The target was bacterial serine acetyltransferase.

Target sequence: MVCTWYLFRIKRMDAFNNASMGTHLGYGAQFAEPPHLPHGIKGIILSHEAVIGKNCTILHQVTIGGGNGGAPVIGDNVEIGAGAMLVGGIHIGNNVRIGANCVVAEDIPDNCTVVMPHPRILSRSQATSD

Starting binder sequence: DELEEIMKMLEDLVKNGDIDPKKIDYVVSRFERYAKYVLEKDPEDDEMHMYRIYFNSKIYNFLKNQ

The predicted pose of the binder on its target:
């Protein structure tokens, strides 16, 4: 009873803040320590089942989302670039950097950097050649 | 510093498994008042948001498991 009331109170306060920032924080997530949030909580979506290690940095508009296999388990000293999406029951090792807007749905070993491929740069042409 | 004291009280409650409603209410209320004070002045205060996530997750998981 008391526990349910505090859980409701936390969710109510969070719902107000989240609506103003496009954010959803699943407080069931486990943090080894306070994460570094250089741009606050703006646009961050966090699964209740996520696990985040020590000295992690989470930029704005990052999604740490669950799936059928659970939610991501993230090691220590991980930096997650703005707009990146970590999805499903994957394991992210220690000392990993995830580049901006990367979509990660597979395990990443320790000491890796995840980057997007170079964008395709296509020339714009006028309507029809003449 | 007020935030360090609040965080220590939270960690102590969780470490000891202390479910005394009065102690829990005291710690949660102190954090909410402090967070409100900080965020009214700067809604995007980075330090406040990092501790907000941590505090809420810690207390949520503690209470859920009781």
């Amino acid at each position: 009873m008391v526990c349910t009331w505090y859980l409701f109170r936390i969710k109510r306060m969070d719902a107000f803040n989240n609506a103003s920032m496009g954010t959803h924080l699943g407080y069931g997530a486990q943090f080894a320590e306070p994460p570094h949030l250089p741009h606050g909580i703006k646009g961050i979506i966090l699964s209740h089942e996520a696990v985040i290690g020590k000295n992690c940095t989470i930029l704005h508009q990052v999604t740490i989302g669950g799936g059928n296999g659970g939610a991501p388990v993230i090691g220590d000293n991980v930096e997650i670039g703005a707009g990146a999406m970590l999805v499903g029951g994957i394991h992210i090792g220690n000392n990993v950097r995830i580049g901006a807007n990367c979509v990660v749905a597979e395990d990443i070993p320790d000491n890796c950097t995840v980057v997007m491929p170079h964008p395709r740069i296509l020339s714009r042409s006028q309507a029809t050649s003449d | 510093d007020e935030l360090e004291e609040i965080m220590k009280m939270l960690e102590d409650l969780v470490k000891n498994g202390d479910i005394d409603p009065k102690k829990i209410d005291y710690v949660v209320s102190r954090f909410e008042r402090y967070a409100k004070y900080v965020l009214e002045k700067d809604p995007e205060d980075d330090e406040m948001h990092m501790y907000r996530i941590y505090f809420n997750s810690k207390i949520y998981n503690f209470l859920k498991n009781q």

All structures and binding effects described here were computed, not measured.

## Mutant 1: V28F

With V28F applied to the binder, predicted binding went up. The starting design had no reliable placement on the target, whereas F28, in helix 2, lay against target Y6, R9 and I10. The larger ring probably gave the binder a foothold on this target helix. The mutant became the template, the design on which further swaps were made.

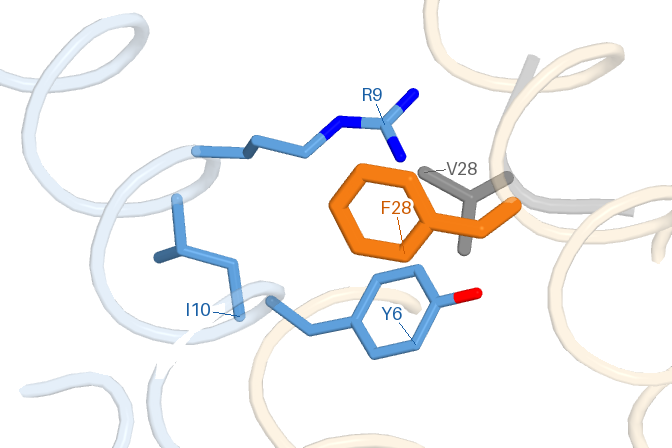
V28F beside target Y6, R9 and I10, with the old side chain gray, the new one orange and target residues blue. Only one of the repeated predictions is pictured each time, with dashes for its possible hydrogen bonds; the text follows the consensus of the predictions, so the two can differ.

## Mutant 2: S29A and Y54H

The S29A/Y54H mutant was predicted to associate far less readily than the template. Binder S29 had hydrogen-bonded to target R9, and Y54, in helix 3, had rested on target F31, E33 and P34. The mutant could not be placed with confidence, and either swap may have been responsible. Both were discarded.

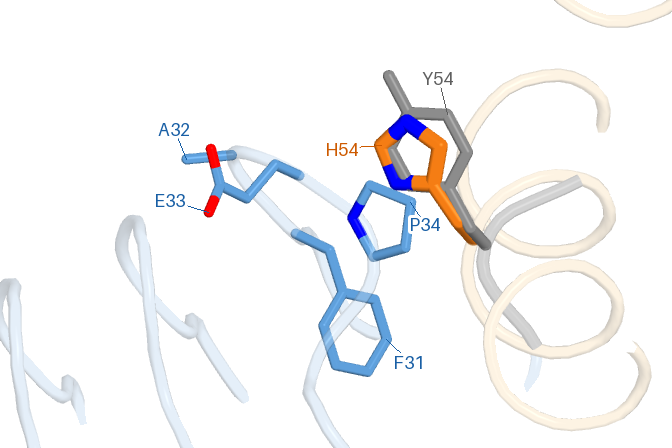
Y54H beside target F31, A32, E33 and P34.

## Mutant 3: L63F

The computed outcome for L63F, set against the template, was a wash. In helix 3, leucine already touched target C3 and Y6. Phenylalanine also reached target V2, but extra contact so near the chain's end apparently added little. L63 stayed.

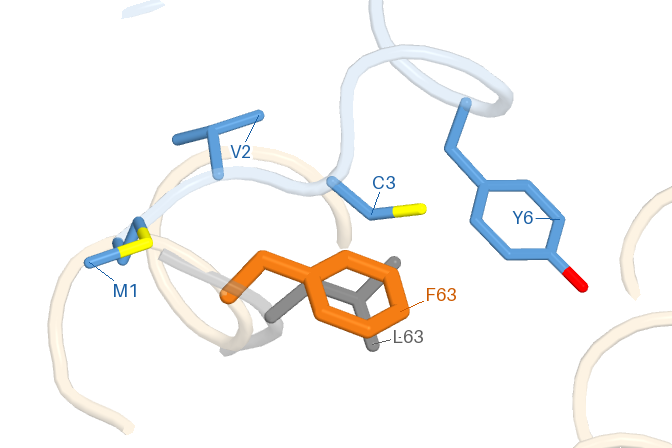
L63F near target M1, V2, C3 and Y6.

## Mutant 4: Y54L

Y54L was predicted to make the binder looser than the template. Without the tyrosine that had covered target F31, E33 and P34, the binding arrangement became uncertain. A broad, flat ring probably suited that phenylalanine and proline surface better than branched leucine did. The swap was dropped.

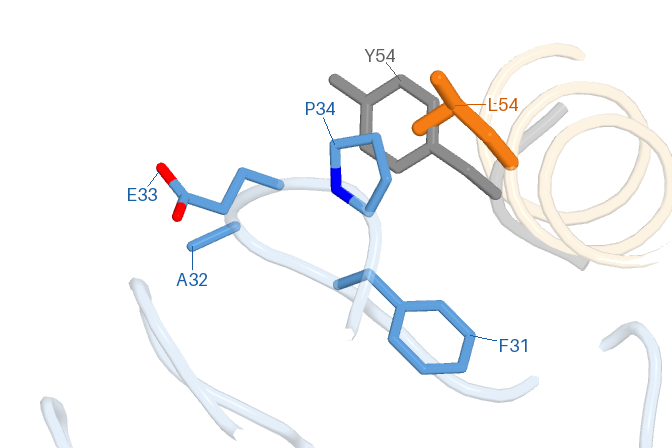
Y54L facing target F31, A32, E33 and P34.

## Mutant 5: D46S and Y54F

When D46S and Y54F were applied together, modelled binding rose. In helix 3, D46 had touched target G40 and hydrogen-bonded to its backbone; serine bonded to the backbones of both target L37 and G40. F54 kept the tyrosine's partners without its hydroxyl, and binder M50 gained contact with target L37. This comparison could not divide the credit, and both swaps entered the template.

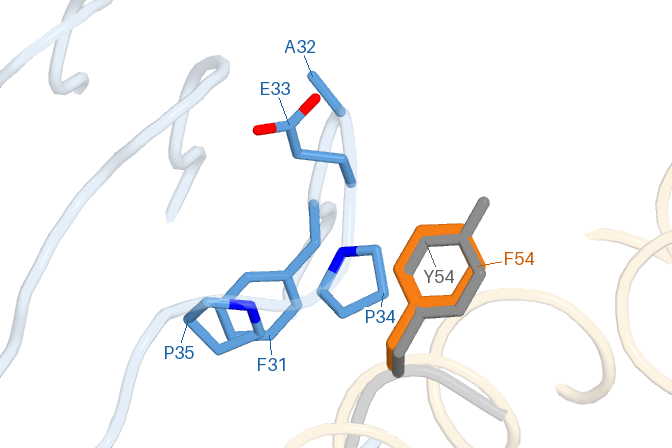
Y54F alongside target residues F31 through P35.

## Mutant 6: I53M

The I53M mutant was expected to associate more readily than the template. Isoleucine, in helix 3, had met target L25 and F31, while methionine extended to target P35 and L37 as well, suggesting that a long, flexible chain fitted this hydrophobic patch. Elsewhere, binder F28 reached target M13 and binder H49 engaged target N17 and M21, although binder D25 and S46 each lost a hydrogen bond. The swap was kept.

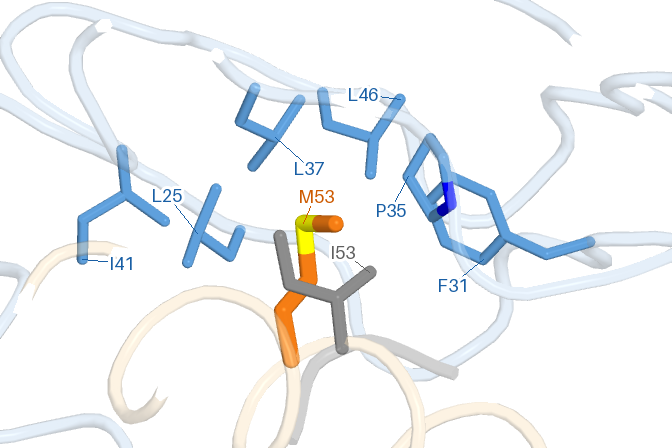
I53M among target L25, F31, P35, L37, I41 and L46.

## Mutant 7: D25W

For D25W, the predicted result against the template was a large loss. Tryptophan, in helix 2, lay against target W5 and Y6 and kept the backbone hydrogen bond to Y6, but gave up aspartate's salt bridge with target R9. The links from binder S29 to target R9 and from binder E32 to target R12 also vanished. Aromatic contact seemingly could not replace this polar network, and D25 stayed.

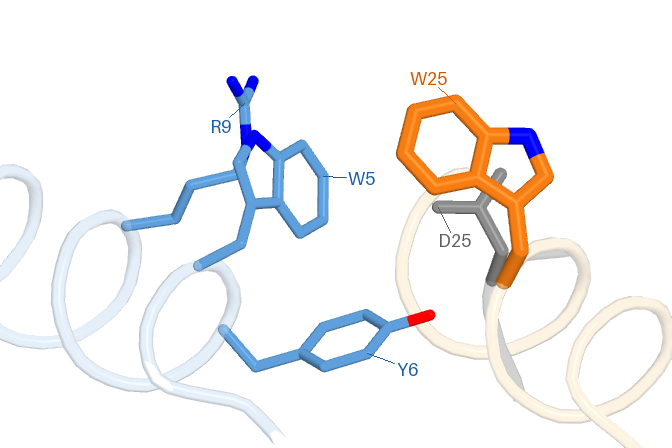
D25W beside target W5, Y6 and R9.

## Mutant 8: F28V and F54Y

Restoring two original residues through F28V and F54Y gave, by prediction, a looser binder than the template. Valine touched only target Y6, where phenylalanine had also spanned R9, I10 and M13. Position 54 kept its partners, so the smaller residue at 28 was the likelier cause, though contacts also shifted elsewhere. Neither reversal was adopted.

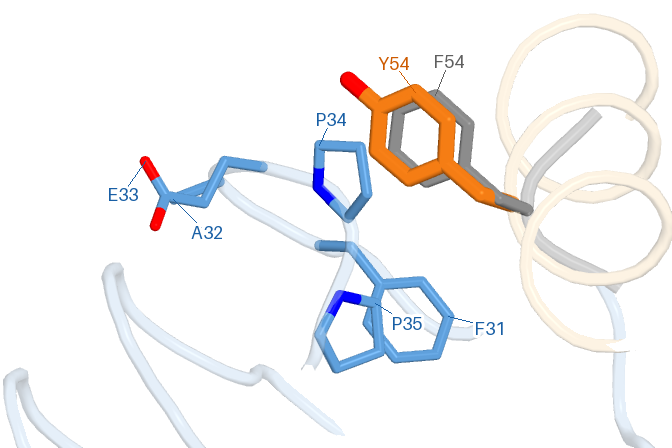
F54Y alongside target residues F31 through P35.

## Mutant 9: M53F

Once M53F was applied, predicted binding fell far below the template's. Methionine had nestled among target L25, F31, P35 and L37, but the mutant yielded no dependable complex. The rigid ring may have been unable to fit where a flexible chain could. M53 was retained.

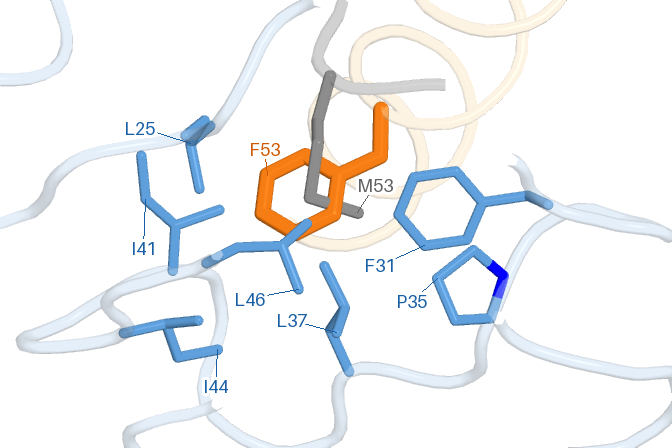
M53F among target L25, F31, P35, L37, I41, I44 and L46.

## Mutant 10: S46D

The S46D mutant was computed to associate more readily than the template. Serine by now only grazed target H39, G40 and K42, whereas aspartate sat against G40 and formed a salt bridge with K42, a plausible source of the gain. This also suggested that Y54F had driven the improvement in mutant 5, although the background had since changed. D46 returned to the template.

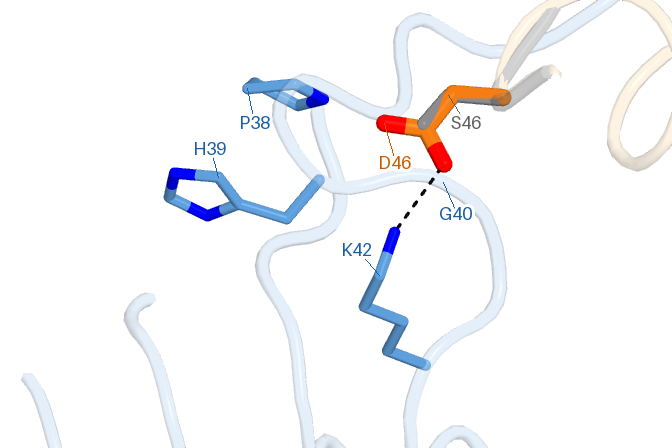
S46D near target P38, H39, G40 and K42.

## Mutant 11: S29D and F31W

Compared with the template, the modelled outcome for S29D and F31W in helix 2 was a heavy loss. D29 turned a hydrogen bond with target R9 into a salt bridge, but binder D25 lost its own bridge to that arginine. Binder F31 had rested on target M13, which tryptophan scarcely reached, and binder F28 lost it too. Competition for the arginine or a poorly fitting ring could have been responsible. Both swaps were rejected.

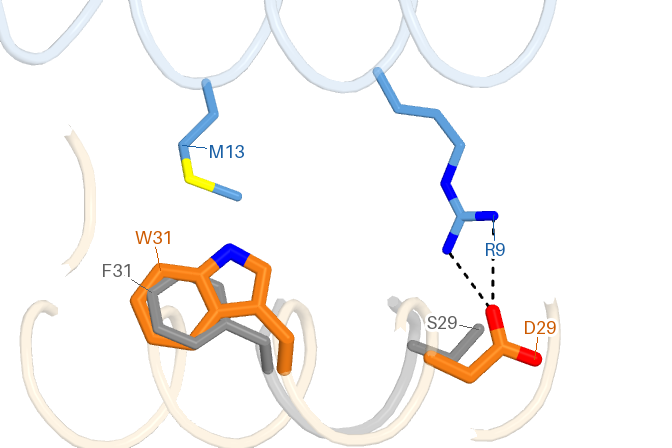
S29D and F31W with target R9 and M13.

## Mutant 12: E44F and F54M

E44F and F54M together were expected to loosen binding relative to the template. In the binder's loop, E44 had no steady partner, and phenylalanine found target M21. M54 held target F31 and P34 but lost E33, while binder M50 and Y51 slipped off target P35 and P34, respectively. Losing the ring at 54 may have outweighed the new loop contact. Neither swap was kept.

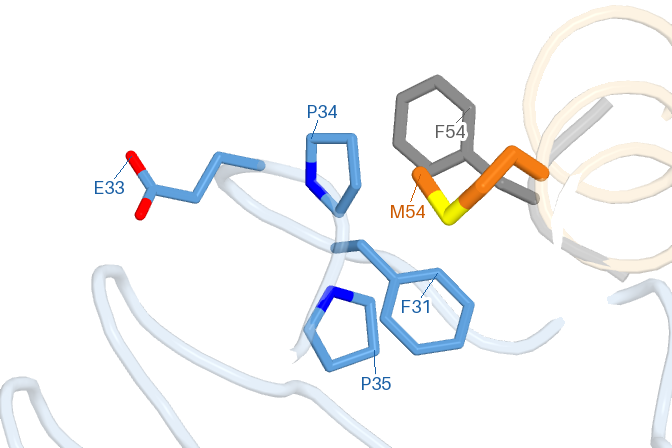
F54M facing target F31, E33, P34 and P35.

## Mutant 13: M50R

With M50R applied to the template, computed binding dropped sharply. Arginine, in helix 3, preserved methionine's contacts with target P34, P35 and L37, and added hydrogen bonds to target H36 and both proline backbones. Binder R52 lost a hydrogen bond to target N17, but the contacts hardly explained so large a fall. Partly burying a charge may have been costly. M50 stayed.

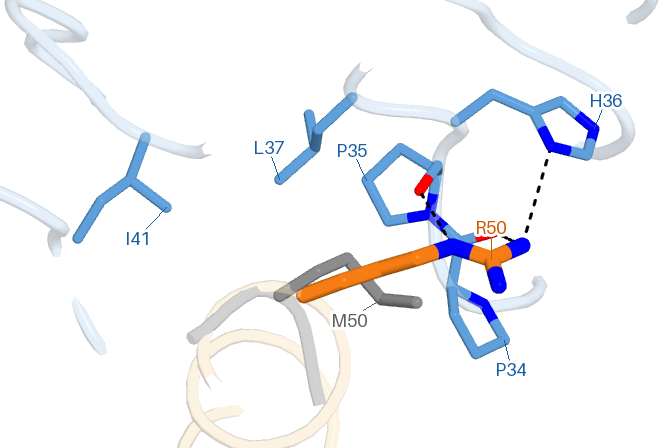
M50R beside target P34, P35, H36, L37 and I41.

## Mutant 14: D25E and R52M

The D25E/R52M mutant was predicted to associate far more readily than the template. The longer E25 kept aspartate's links to target Y6 and R9 and added a hydrogen bond to Y6. In helix 3, M52 gave up arginine's salt bridge with target D14 and hydrogen bond to N17, but widened its packing from target M13 to F16 and N17. Binder L39 and E44 also gained target F16 and M21, respectively. Longer reach and broader nonpolar contact may both have helped, and the pair was carried forward.

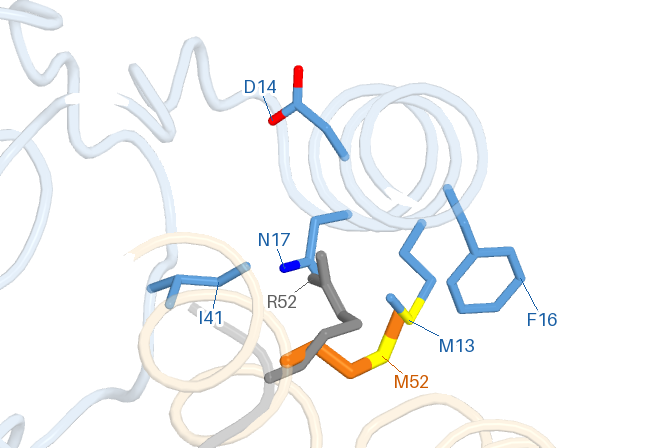
R52M among target M13, D14, F16, N17 and I41.

## Mutant 15: E25D and L39M

The predicted outcome for E25D with L39M was about even with the template. D25 kept the salt bridge with target R9 but lost the hydrogen bonds to Y6, while M39, in helix 2, touched target F16 as leucine had. Unless these swaps offset each other, R52M had probably supplied most of the preceding gain. The template was unchanged.

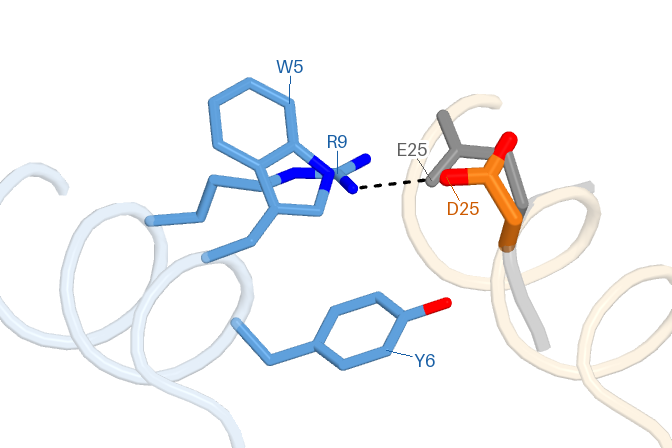
E25D beside target W5, Y6 and R9.

## Mutant 16: F28H

F28H made the binder looser than the template in the predictions. Histidine still met target Y6 and R9 but no longer I10 or M13. The smaller, more polar ring presumably covered those hydrophobic residues poorly, and F28 was retained.

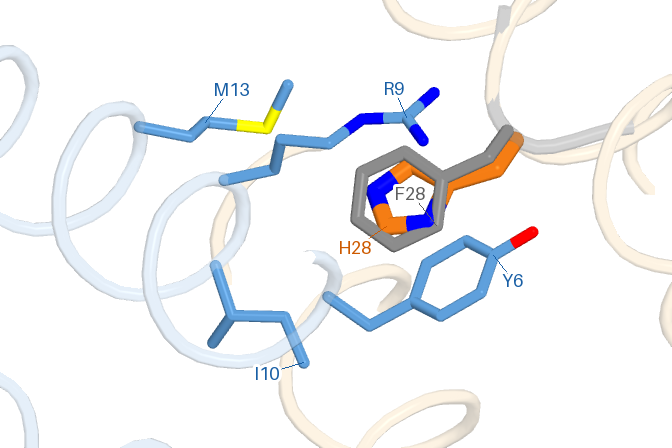
F28H against target Y6, R9, I10 and M13.

## The resulting design

Mutant 14 was the best overall, with predicted binding far better than that of the starting design. It carried D25E, V28F, R52M, I53M and Y54F.

Final binder sequence: DELEEIMKMLEDLVKNGDIDPKKIEYVFSRFERYAKYVLEKDPEDDEMHMYMMFFNSKIYNFLKNQ

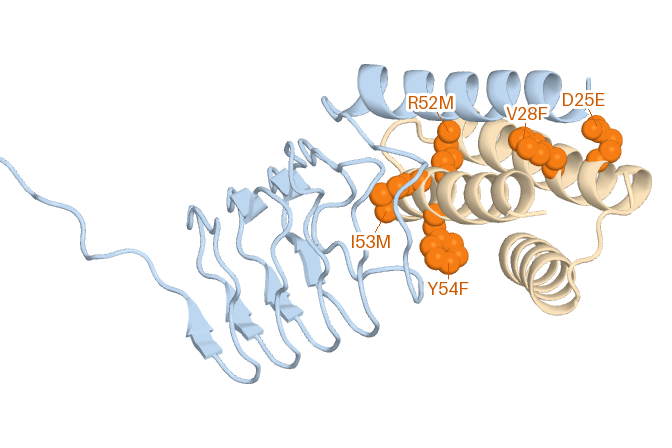
The final complex, with the target pale blue, the binder pale orange and side chains that differ from the start as orange spheres.

## What the target wanted

On binder helix 2, the predictions favored phenylalanine at 28, spread across target Y6, R9, I10 and M13. Around it, an acidic residue at 25, together with S29 and E32, engaged target R9, and E32 also paired with target R12.

On helix 3, they favored aspartate at 46 opposite target K42, and flexible, nonpolar methionines at 50, 52 and 53. M52 faced target M13 and F16, while the other two shared the patch formed by target L25, F31, P34, P35 and L37. Position 54 appeared best served by phenylalanine against target F31, E33 and P34.

The predictions disfavored a smaller or polar residue at 28, tryptophan in place of the acid at 25, arginine at 50, a rigid ring at 53 and leucine at 54. The paired swaps also counselled caution in altering binder S29 or F31. Added contacts were a poor guide when they came with a broken salt bridge or a charge against a hydrophobic surface.